# Side-chain changes in a minibinder against a Clostridium DUF3006 protein

The surface covered by the binder on its target, a DUF3006 domain-containing protein from Clostridium, comprised a group of strands, the loops between them, and a helix leading into an acidic tail. The binder was a three-helix miniprotein of 76 residues. All structures and binding outcomes described here were computed, and none was measured.

Target sequence: MKESHFIVDRIEGRSLVLQNRNAEIIIIDKTNVEDEVSEGDILVKISKNRYIVNREETDKRKTKIDNLMKGMWED

Starting binder: SAEAFARAVENGEKLLEFIKREVASGKLSVDARILAEGLAEQVERVLKERHKYSAAELARENVRLGRLFYFTVLGQ

Computed backbone of the complex, before any changes:
């Protein structure tokens, strides 16, 4: 797998529904992530069954995407 | 409120129009087009079933589906 980044699509109870850049769905347990997780967070897989929240990428992408979405709606 | 609900519906419609415009552009790969069409179907379903959502829930769905579209289809 060349892609190590995933977006948190949904949180369903104890499960996180992730997608990679190819929209492939991956379901993991919240305990596989060391940090608190929110929808839209960017995770990086660091080993089998271990993910971390990439705060730098999460903040950059969230701001970028939210701004693009706001611009779309203001159109 | 009724105003917030109407705005969420309008934003969902704008998101749907944006996705359809990207598909019609002819610039998406075959795989990206299939993904975009699937996301458009999800937006259409949310709009068709909007009576089941509060204004806040609709707004959340719009953002969620938009983020997925940018992350997967557009590679953002």
């Amino acid at each position: 797998m060349k892609e190590s980044h995933f977006i948190v699509d949904r949180i369903e109870g104890r499960s996180l529904v992730l997608q990679n850049r190819n929209a492939e769905i991956i379901i993991i347990d919240k305990t596989n992530v060391e940090d608190e997780v929110s929808e839209g967070d960017i995770l990086v897989k660091i080993s089998k069954n271990r993910y971390i929240v990439n705060r730098e990428e999460t903040d950059k992408r969230k701001t970028k995407i939210d701004n693009l979405m706001k611009g779309m709606w203001e159109d | 409120s009724a105003e917030a609900f109407a705005r969420a519906v309008e934003n969902g419609e704008k998101l749907l129009e944006f996705i359809k415009r990207e598909v019609a552009s002819g610039k998406l790969s075959v795989d990206a087009r299939i993904l975009a069409e699937g996301l458009a179907e999800q937006v259409e379903r949310v709009l068709k079933e909007r009576h089941k959502y509060s204004a806040a829930e609709l707004a959340r769905e719009n953002v969620r589906l938009g983020r997925l579209f940018y992350f997967t289809v557009l590679g953002q």

Each round altered the parent, meaning the best design up to that point, and was judged against it.

## Round 1: E10R

Binder Glu10, in helix 1, had no persistent contact with the target. What E10R did, in the prediction, was boost binding greatly, and the variant became the parent. Arg10 found no stable partner either, although binder Leu15 now met target Trp73, and the backbone of binder Gln76 hydrogen-bonded to target Arg21. A positive charge may have suited the acidic tail, but direct contacts did not explain the gain.

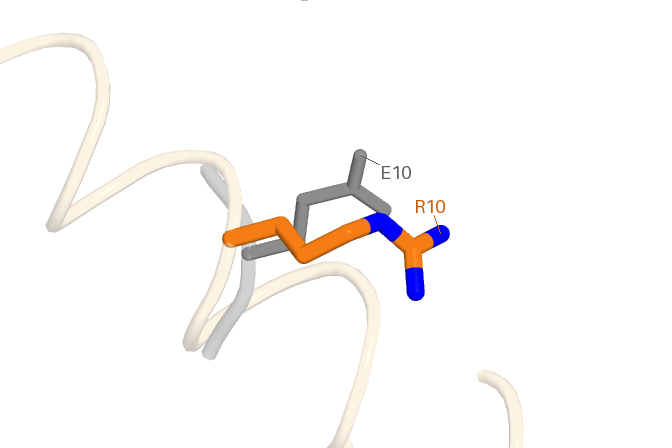
E10R, with the old side chain gray and the new one orange; target residues, blue in close-ups, are too distant to appear here. Each close-up shows one of several predicted models, with close polar atoms joined by dashes; the text follows the consensus of the predictions, so the two can differ.

## Round 2: R60Y

Binder Arg60, in helix 3, formed a salt bridge with target Glu39. Once R60Y was introduced, the design became a weaker predicted binder and was set aside. Tyr60 lay against Glu39 and hydrogen-bonded to it, probably a poor substitute for pairing opposite charges. Binder Arg67 also lost its bonds to target Glu39 and Asp66.

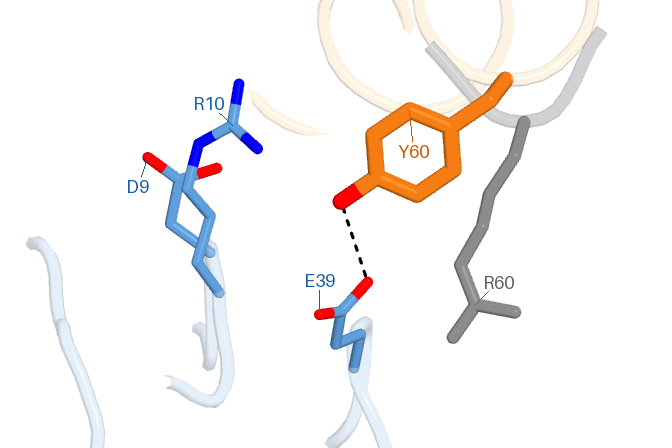
R60Y beside target Asp9, Arg10 and Glu39.

## Round 3: L35I+Y70D

Binder Leu35, in helix 2, touched target Asn22 and Ala23, while binder Tyr70, in helix 3, rested on target Ile65 and Leu68. The L35I+Y70D variant was predicted to bind better, and both changes were carried forward. Ile35 kept the same partners, whereas Asp70 exchanged hydrophobic contact for a salt bridge with target Arg61. That pairing was a plausible source of the gain, but neither change was tested alone.

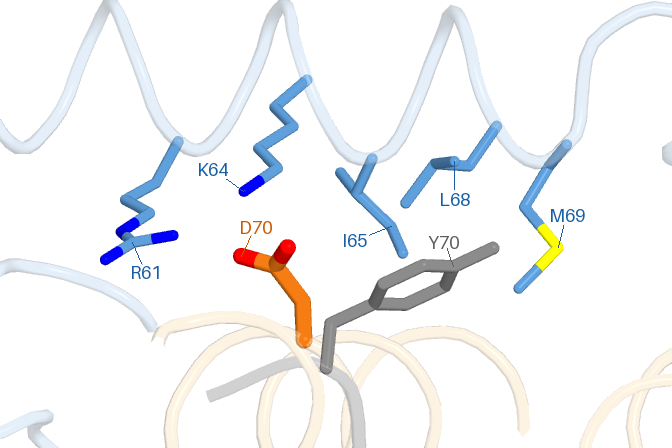
Y70D with target Arg61, Lys64, Ile65, Leu68 and Met69.

## Round 4: R7L+F71V

Binder Arg7, in helix 1, touched target Glu74 and Asp75, hydrogen-bonding to the latter's backbone. Binder Phe71, in helix 3, sat among target His5, Phe6, Ile7, Asn20, Arg21 and Ile42. Relative to the parent, R7L+F71V made the modelled interaction far weaker. Leu7 had no lasting contact, and Val71 reached only target Met1 and Ile7. Valine was probably too small for the ring's site, although release of the tail may also have contributed.

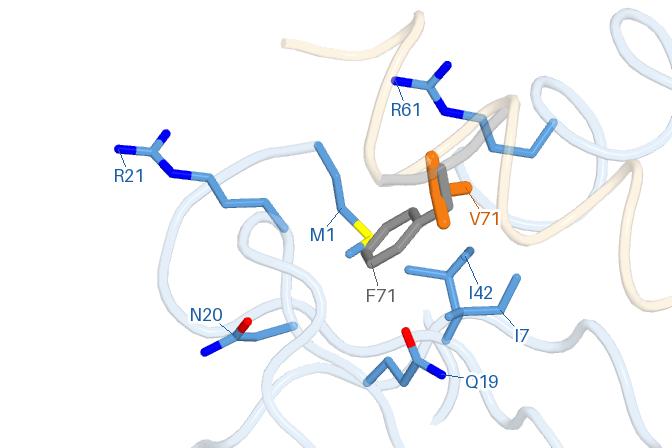
F71V among target residues including Met1, Ile7, Arg21 and Ile42.

## Round 5: T72V

Binder Thr72, in helix 3, contacted target Arg21 and Ala23. The computed verdict on T72V was reduced binding. Val72 retained only Ala23. Since the two side chains are similar in size, the threonine hydroxyl may have better suited the edge of this polar loop.

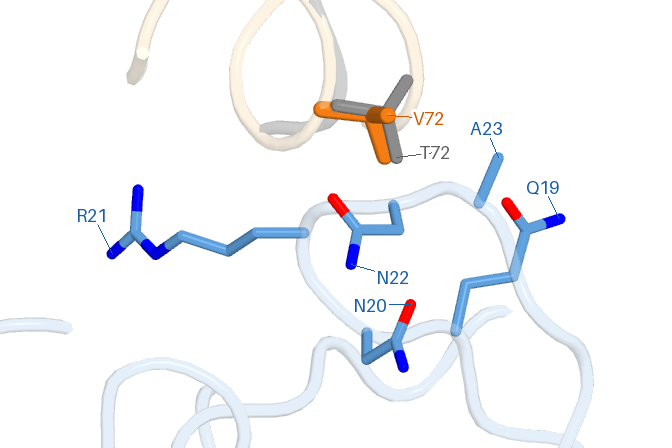
T72V beside the target segment from Gln19 to Ala23.

## Round 6: K14T

Binder Lys14, in helix 1, lay against target Met72, hydrogen-bonded to its backbone, and formed a salt bridge with target Glu74. Applied to the parent, K14T was roughly neutral for predicted binding and was not retained. Thr14 still touched Met72 but made neither polar bond, suggesting that those bonds added little.

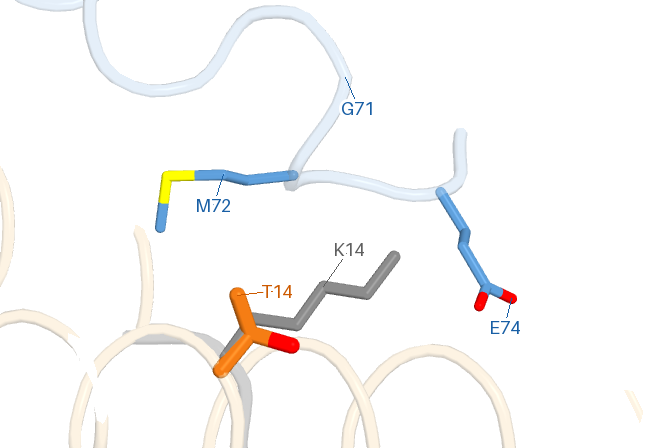
K14T with target Gly71, Met72 and Glu74.

## Round 7: F18Y+F71G

Binder Phe18, in helix 1, touched target Leu68 and Met72, while binder Phe71 occupied its site on the strands. The expected effect of F18Y+F71G was to reduce binding sharply. The binder could no longer be placed reliably, so no new contacts could be read. Removing the Phe71 ring was a likely cause, though the added hydroxyl at position 18 was not assessed separately.

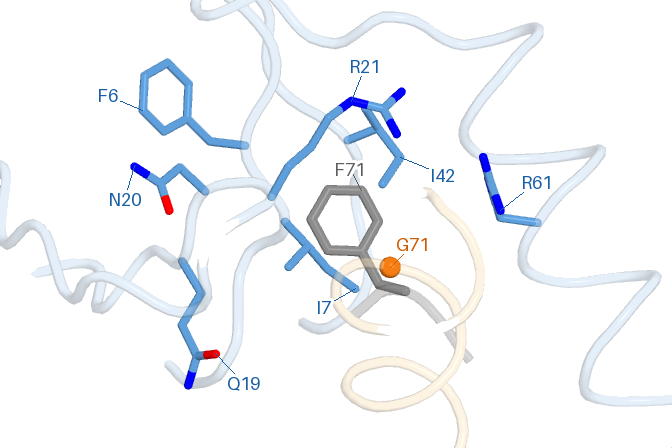
F71G with target residues including Phe6, Ile7, Arg21 and Ile42.

## Round 8: F71K

Binder Phe71, whose neighbours included target Phe6, Ile7 and Ile42, was next changed alone. With F71K in place, the design became a far weaker binder in the model. Its position on the target was uncertain. A flexible, charged chain presumably could not replace a flat ring against these nonpolar residues.

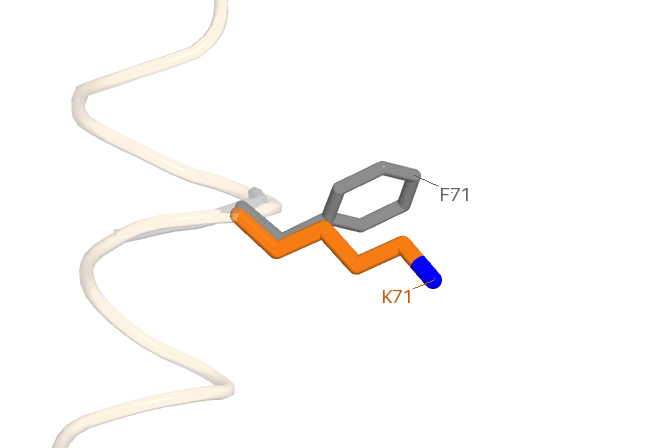
F71K, with the old binder superimposed on the new pose and no target residue near enough to draw.

## Round 9: F71E

F71E put a negative charge where binder Phe71 met the same strand residues. This variant was predicted to bind the target far worse, and again no dependable arrangement of the complex emerged. That both charges fared so poorly pointed to a need for hydrophobic bulk here.

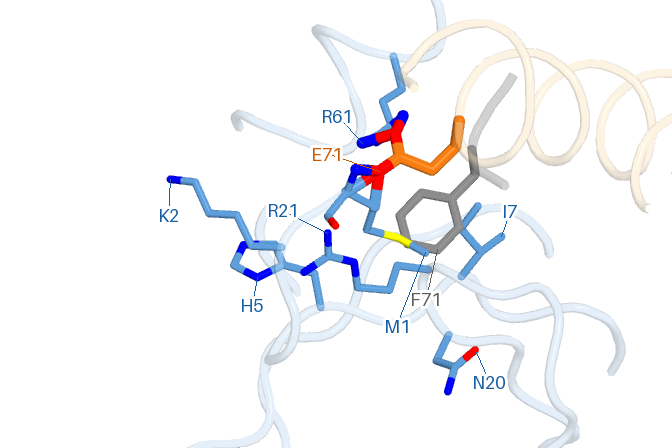
F71E with target residues including His5, Ile7, Asn20 and Arg21.

## Round 10: R7Y+G66Q

Binder Arg7 held target Glu74 and Asp75, while binder Gly66, in helix 3, only grazed target Ile65. Relative to the parent, R7Y+G66Q made the computed interaction neither clearly stronger nor weaker, and the parent stood. Tyr7 let go of the tail, while Gln66 reached target Met69. A loss may have offset a gain, or both may have mattered little.

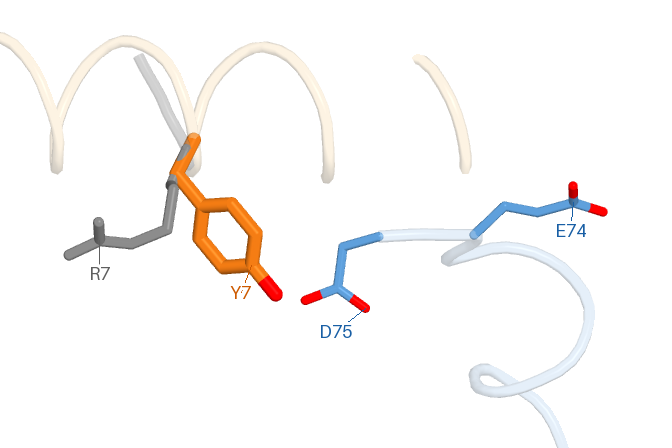
R7Y near target Glu74 and Asp75.

## Round 11: R67G

Binder Arg67, in helix 3, rested against target Gly40. The verdict on R67G was greatly reduced predicted binding. Gly67 scarcely reached target Ile7, and neighbouring binder Leu68 lost target Gln19 while gaining Ile7. Glycine removes the side chain and tends to loosen helices, and either effect could have disturbed the seating of helix 3.

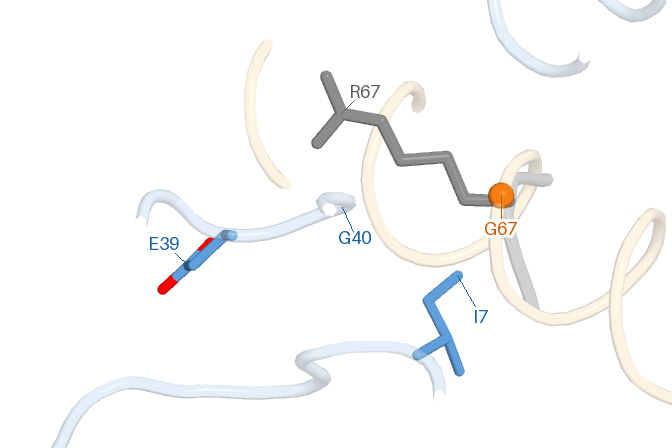
R67G with target Ile7, Glu39 and Gly40.

## Round 12: I35M

Binder Ile35 touched target Asn22 and Ala23. Applied to the parent, I35M disfavored binding in the model. Met35 met the same residues, so the contacts left the decline unexplained; methionine's greater flexibility was one possible cost.

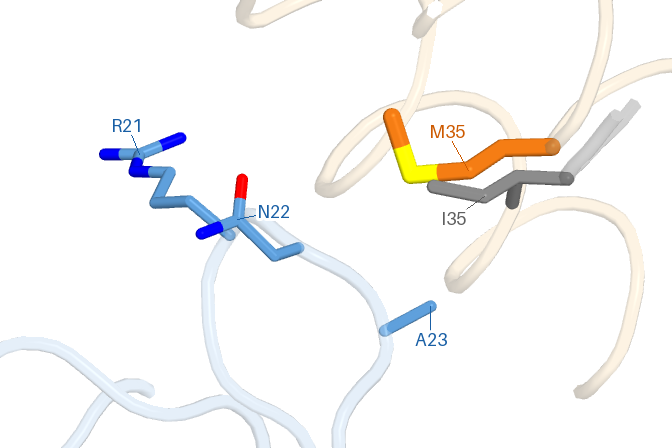
I35M beside target Arg21, Asn22 and Ala23.

## Round 13: D70W+F71Y

Binder Asp70 paired with target Arg61, next to binder Phe71 in its site on the strands. What D70W+F71Y did was reduce predicted binding. Trp70 gave up the salt bridge to lie on target Ile65, Leu68 and Met69. Tyr71 kept much of the ring's packing and hydrogen-bonded to the backbone of target His5. Either the lost charge pair or the cost of burying a hydroxyl could have outweighed the new contacts.

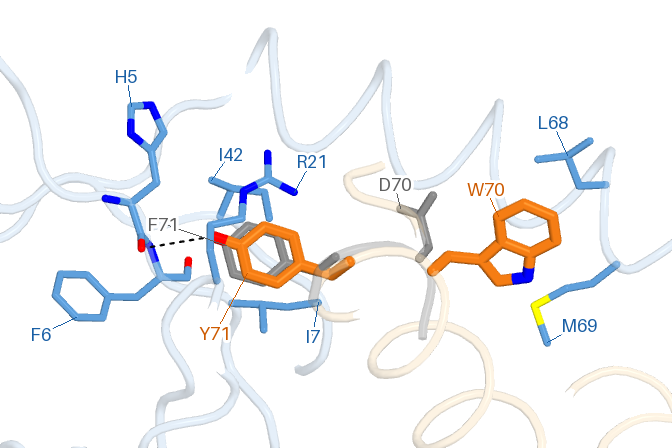
D70W+F71Y with target residues including His5, Ile7, Arg21, Leu68 and Met69.

## Round 14: K14E+R67A

Binder Lys14 engaged target Met72 and Glu74, and binder Arg67 touched target Gly40. Once K14E+R67A was introduced, the design was expected to bind more weakly. Glu14 merely brushed target Met69, and Ala67 hardly reached target Ile7 and Gly40. Binder Asn11 also lost contacts with target Trp73 and Glu74. Repulsion of the acidic tail and the shortening at position 67 were both plausible causes.

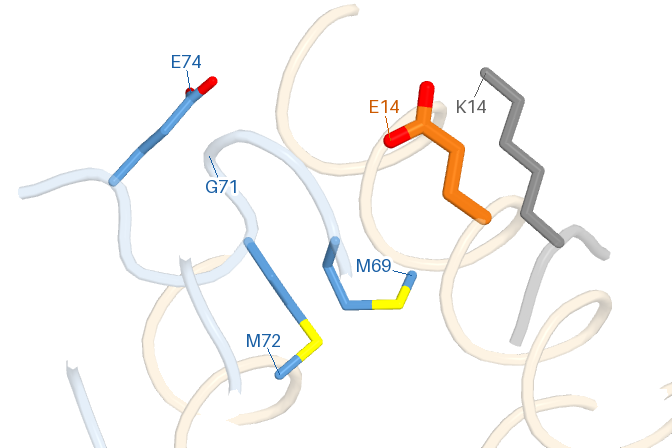
K14E with target Met69, Gly71, Met72 and Glu74.

## Round 15: G66L

Binder Gly66 made only glancing contact with target Ile65. The G66L variant bound the target better in the prediction and became the parent. Leu66 nestled among target Ile65, Leu68, Met69, Met72 and Trp73. It probably filled a hydrophobic hollow that glycine left empty and that the polar glutamine of round 10 suited less well.

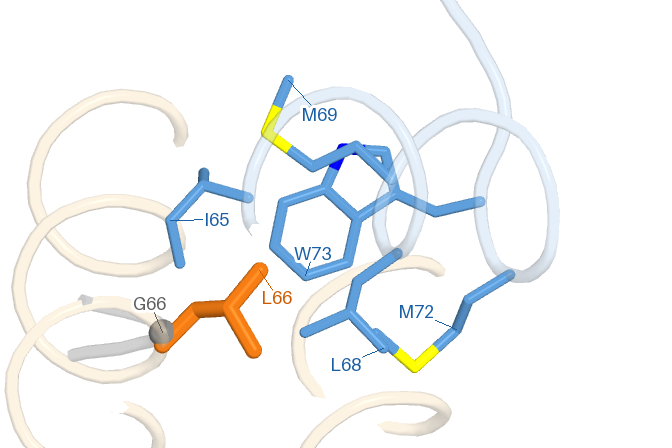
G66L among target Ile65, Leu68, Met69, Met72 and Trp73.

## Round 16: E37R+G75A

Binder Glu37, in helix 2, had no regular target partner, and binder Gly75, in the terminal loop, skimmed target Arg21 and Arg61. Relative to the parent, E37R+G75A left the modelled interaction about as strong, and neither change was kept. Arg37 and Ala75 were as peripheral as their predecessors, which probably explained the result.

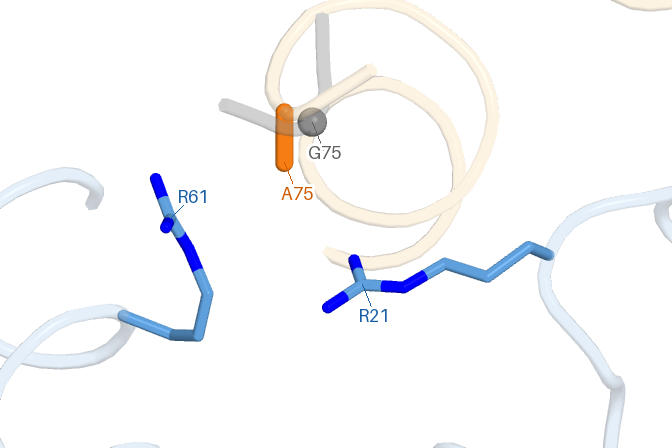
G75A near target Arg21 and Arg61.

## Round 17: R67P

In this parent, binder Arg67 lay against target Gly40 and Ile65. The computed verdict on R67P was severely reduced binding. Pro67 kept only Ile65, and binder Leu68 again traded target Gln19 for Ile7. Proline, like glycine, is poorly tolerated within helices. The milder loss in the variant carrying helix-friendly alanine suggested that backbone shape mattered here.

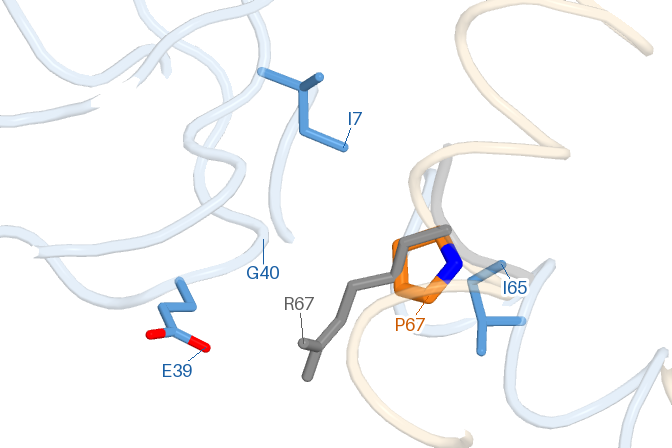
R67P with target Ile7, Glu39, Gly40 and Ile65.

## Round 18: R10N

Binder Arg10 had by now formed a salt bridge with target Glu74. Applied to the parent, R10N was essentially neutral for predicted binding and was not adopted. Asn10 had no consistent partner, and binder Arg7 and Lys14 also lost contacts with the tail. The gain in round 1 may therefore have owed more to removing glutamate than to adding arginine.

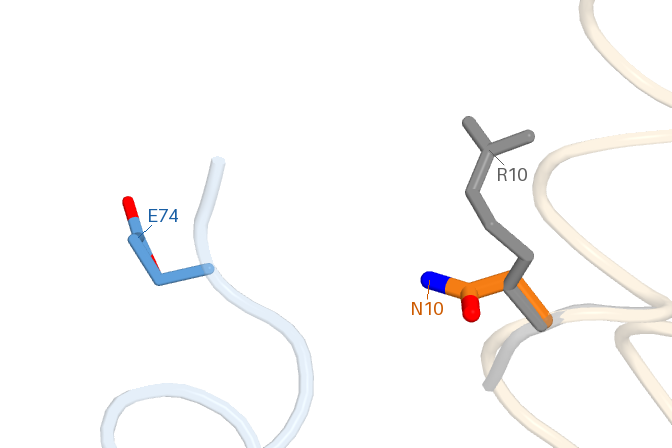
R10N near target Glu74.

## The design carrying E10R+L35I+G66L+Y70D

The best design overall came from round 15. It was predicted to bind far better than the starting binder, with a confidently modelled interface.

Final binder: SAEAFARAVRNGEKLLEFIKREVASGKLSVDARIIAEGLAEQVERVLKERHKYSAAELARENVRLLRLFDFTVLGQ

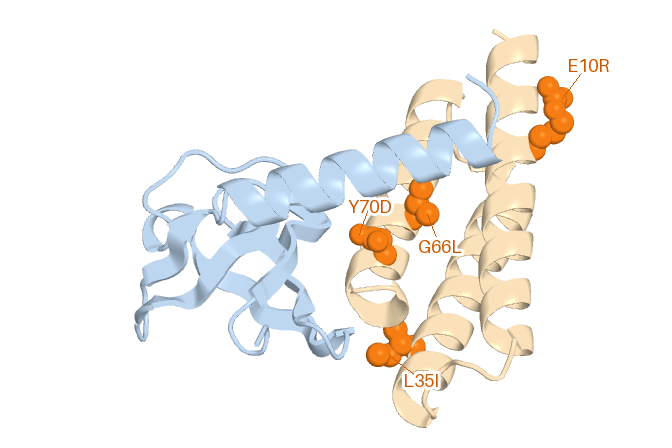
The whole final complex, with the target pale blue, the binder pale orange, and side chains that differ from the start as orange spheres.

## What the target wanted from a binder

The predictions favored an interface carried by binder helix 3, with phenylalanine at position 71 against the target's strands and leucine at 66 against the nonpolar face of its helix. Around these, they favored arginine at 60 and 67 and threonine at 72. Aspartate at 70, facing target Arg61, and isoleucine at 35 were supported as a pair. Along helix 1, neutral polar residues served about as well as basic ones at 10 or 14, suggesting that individual salt bridges to the tail were dispensable.

The predictions argued most strongly against a charge at binder position 71 and against glycine or proline at 67. Small residues at 71 also accompanied large losses, though only alongside other changes. Methionine at 35 was disfavored, as was glutamate near the target's acidic tail, clearly at binder position 10 and possibly at 14.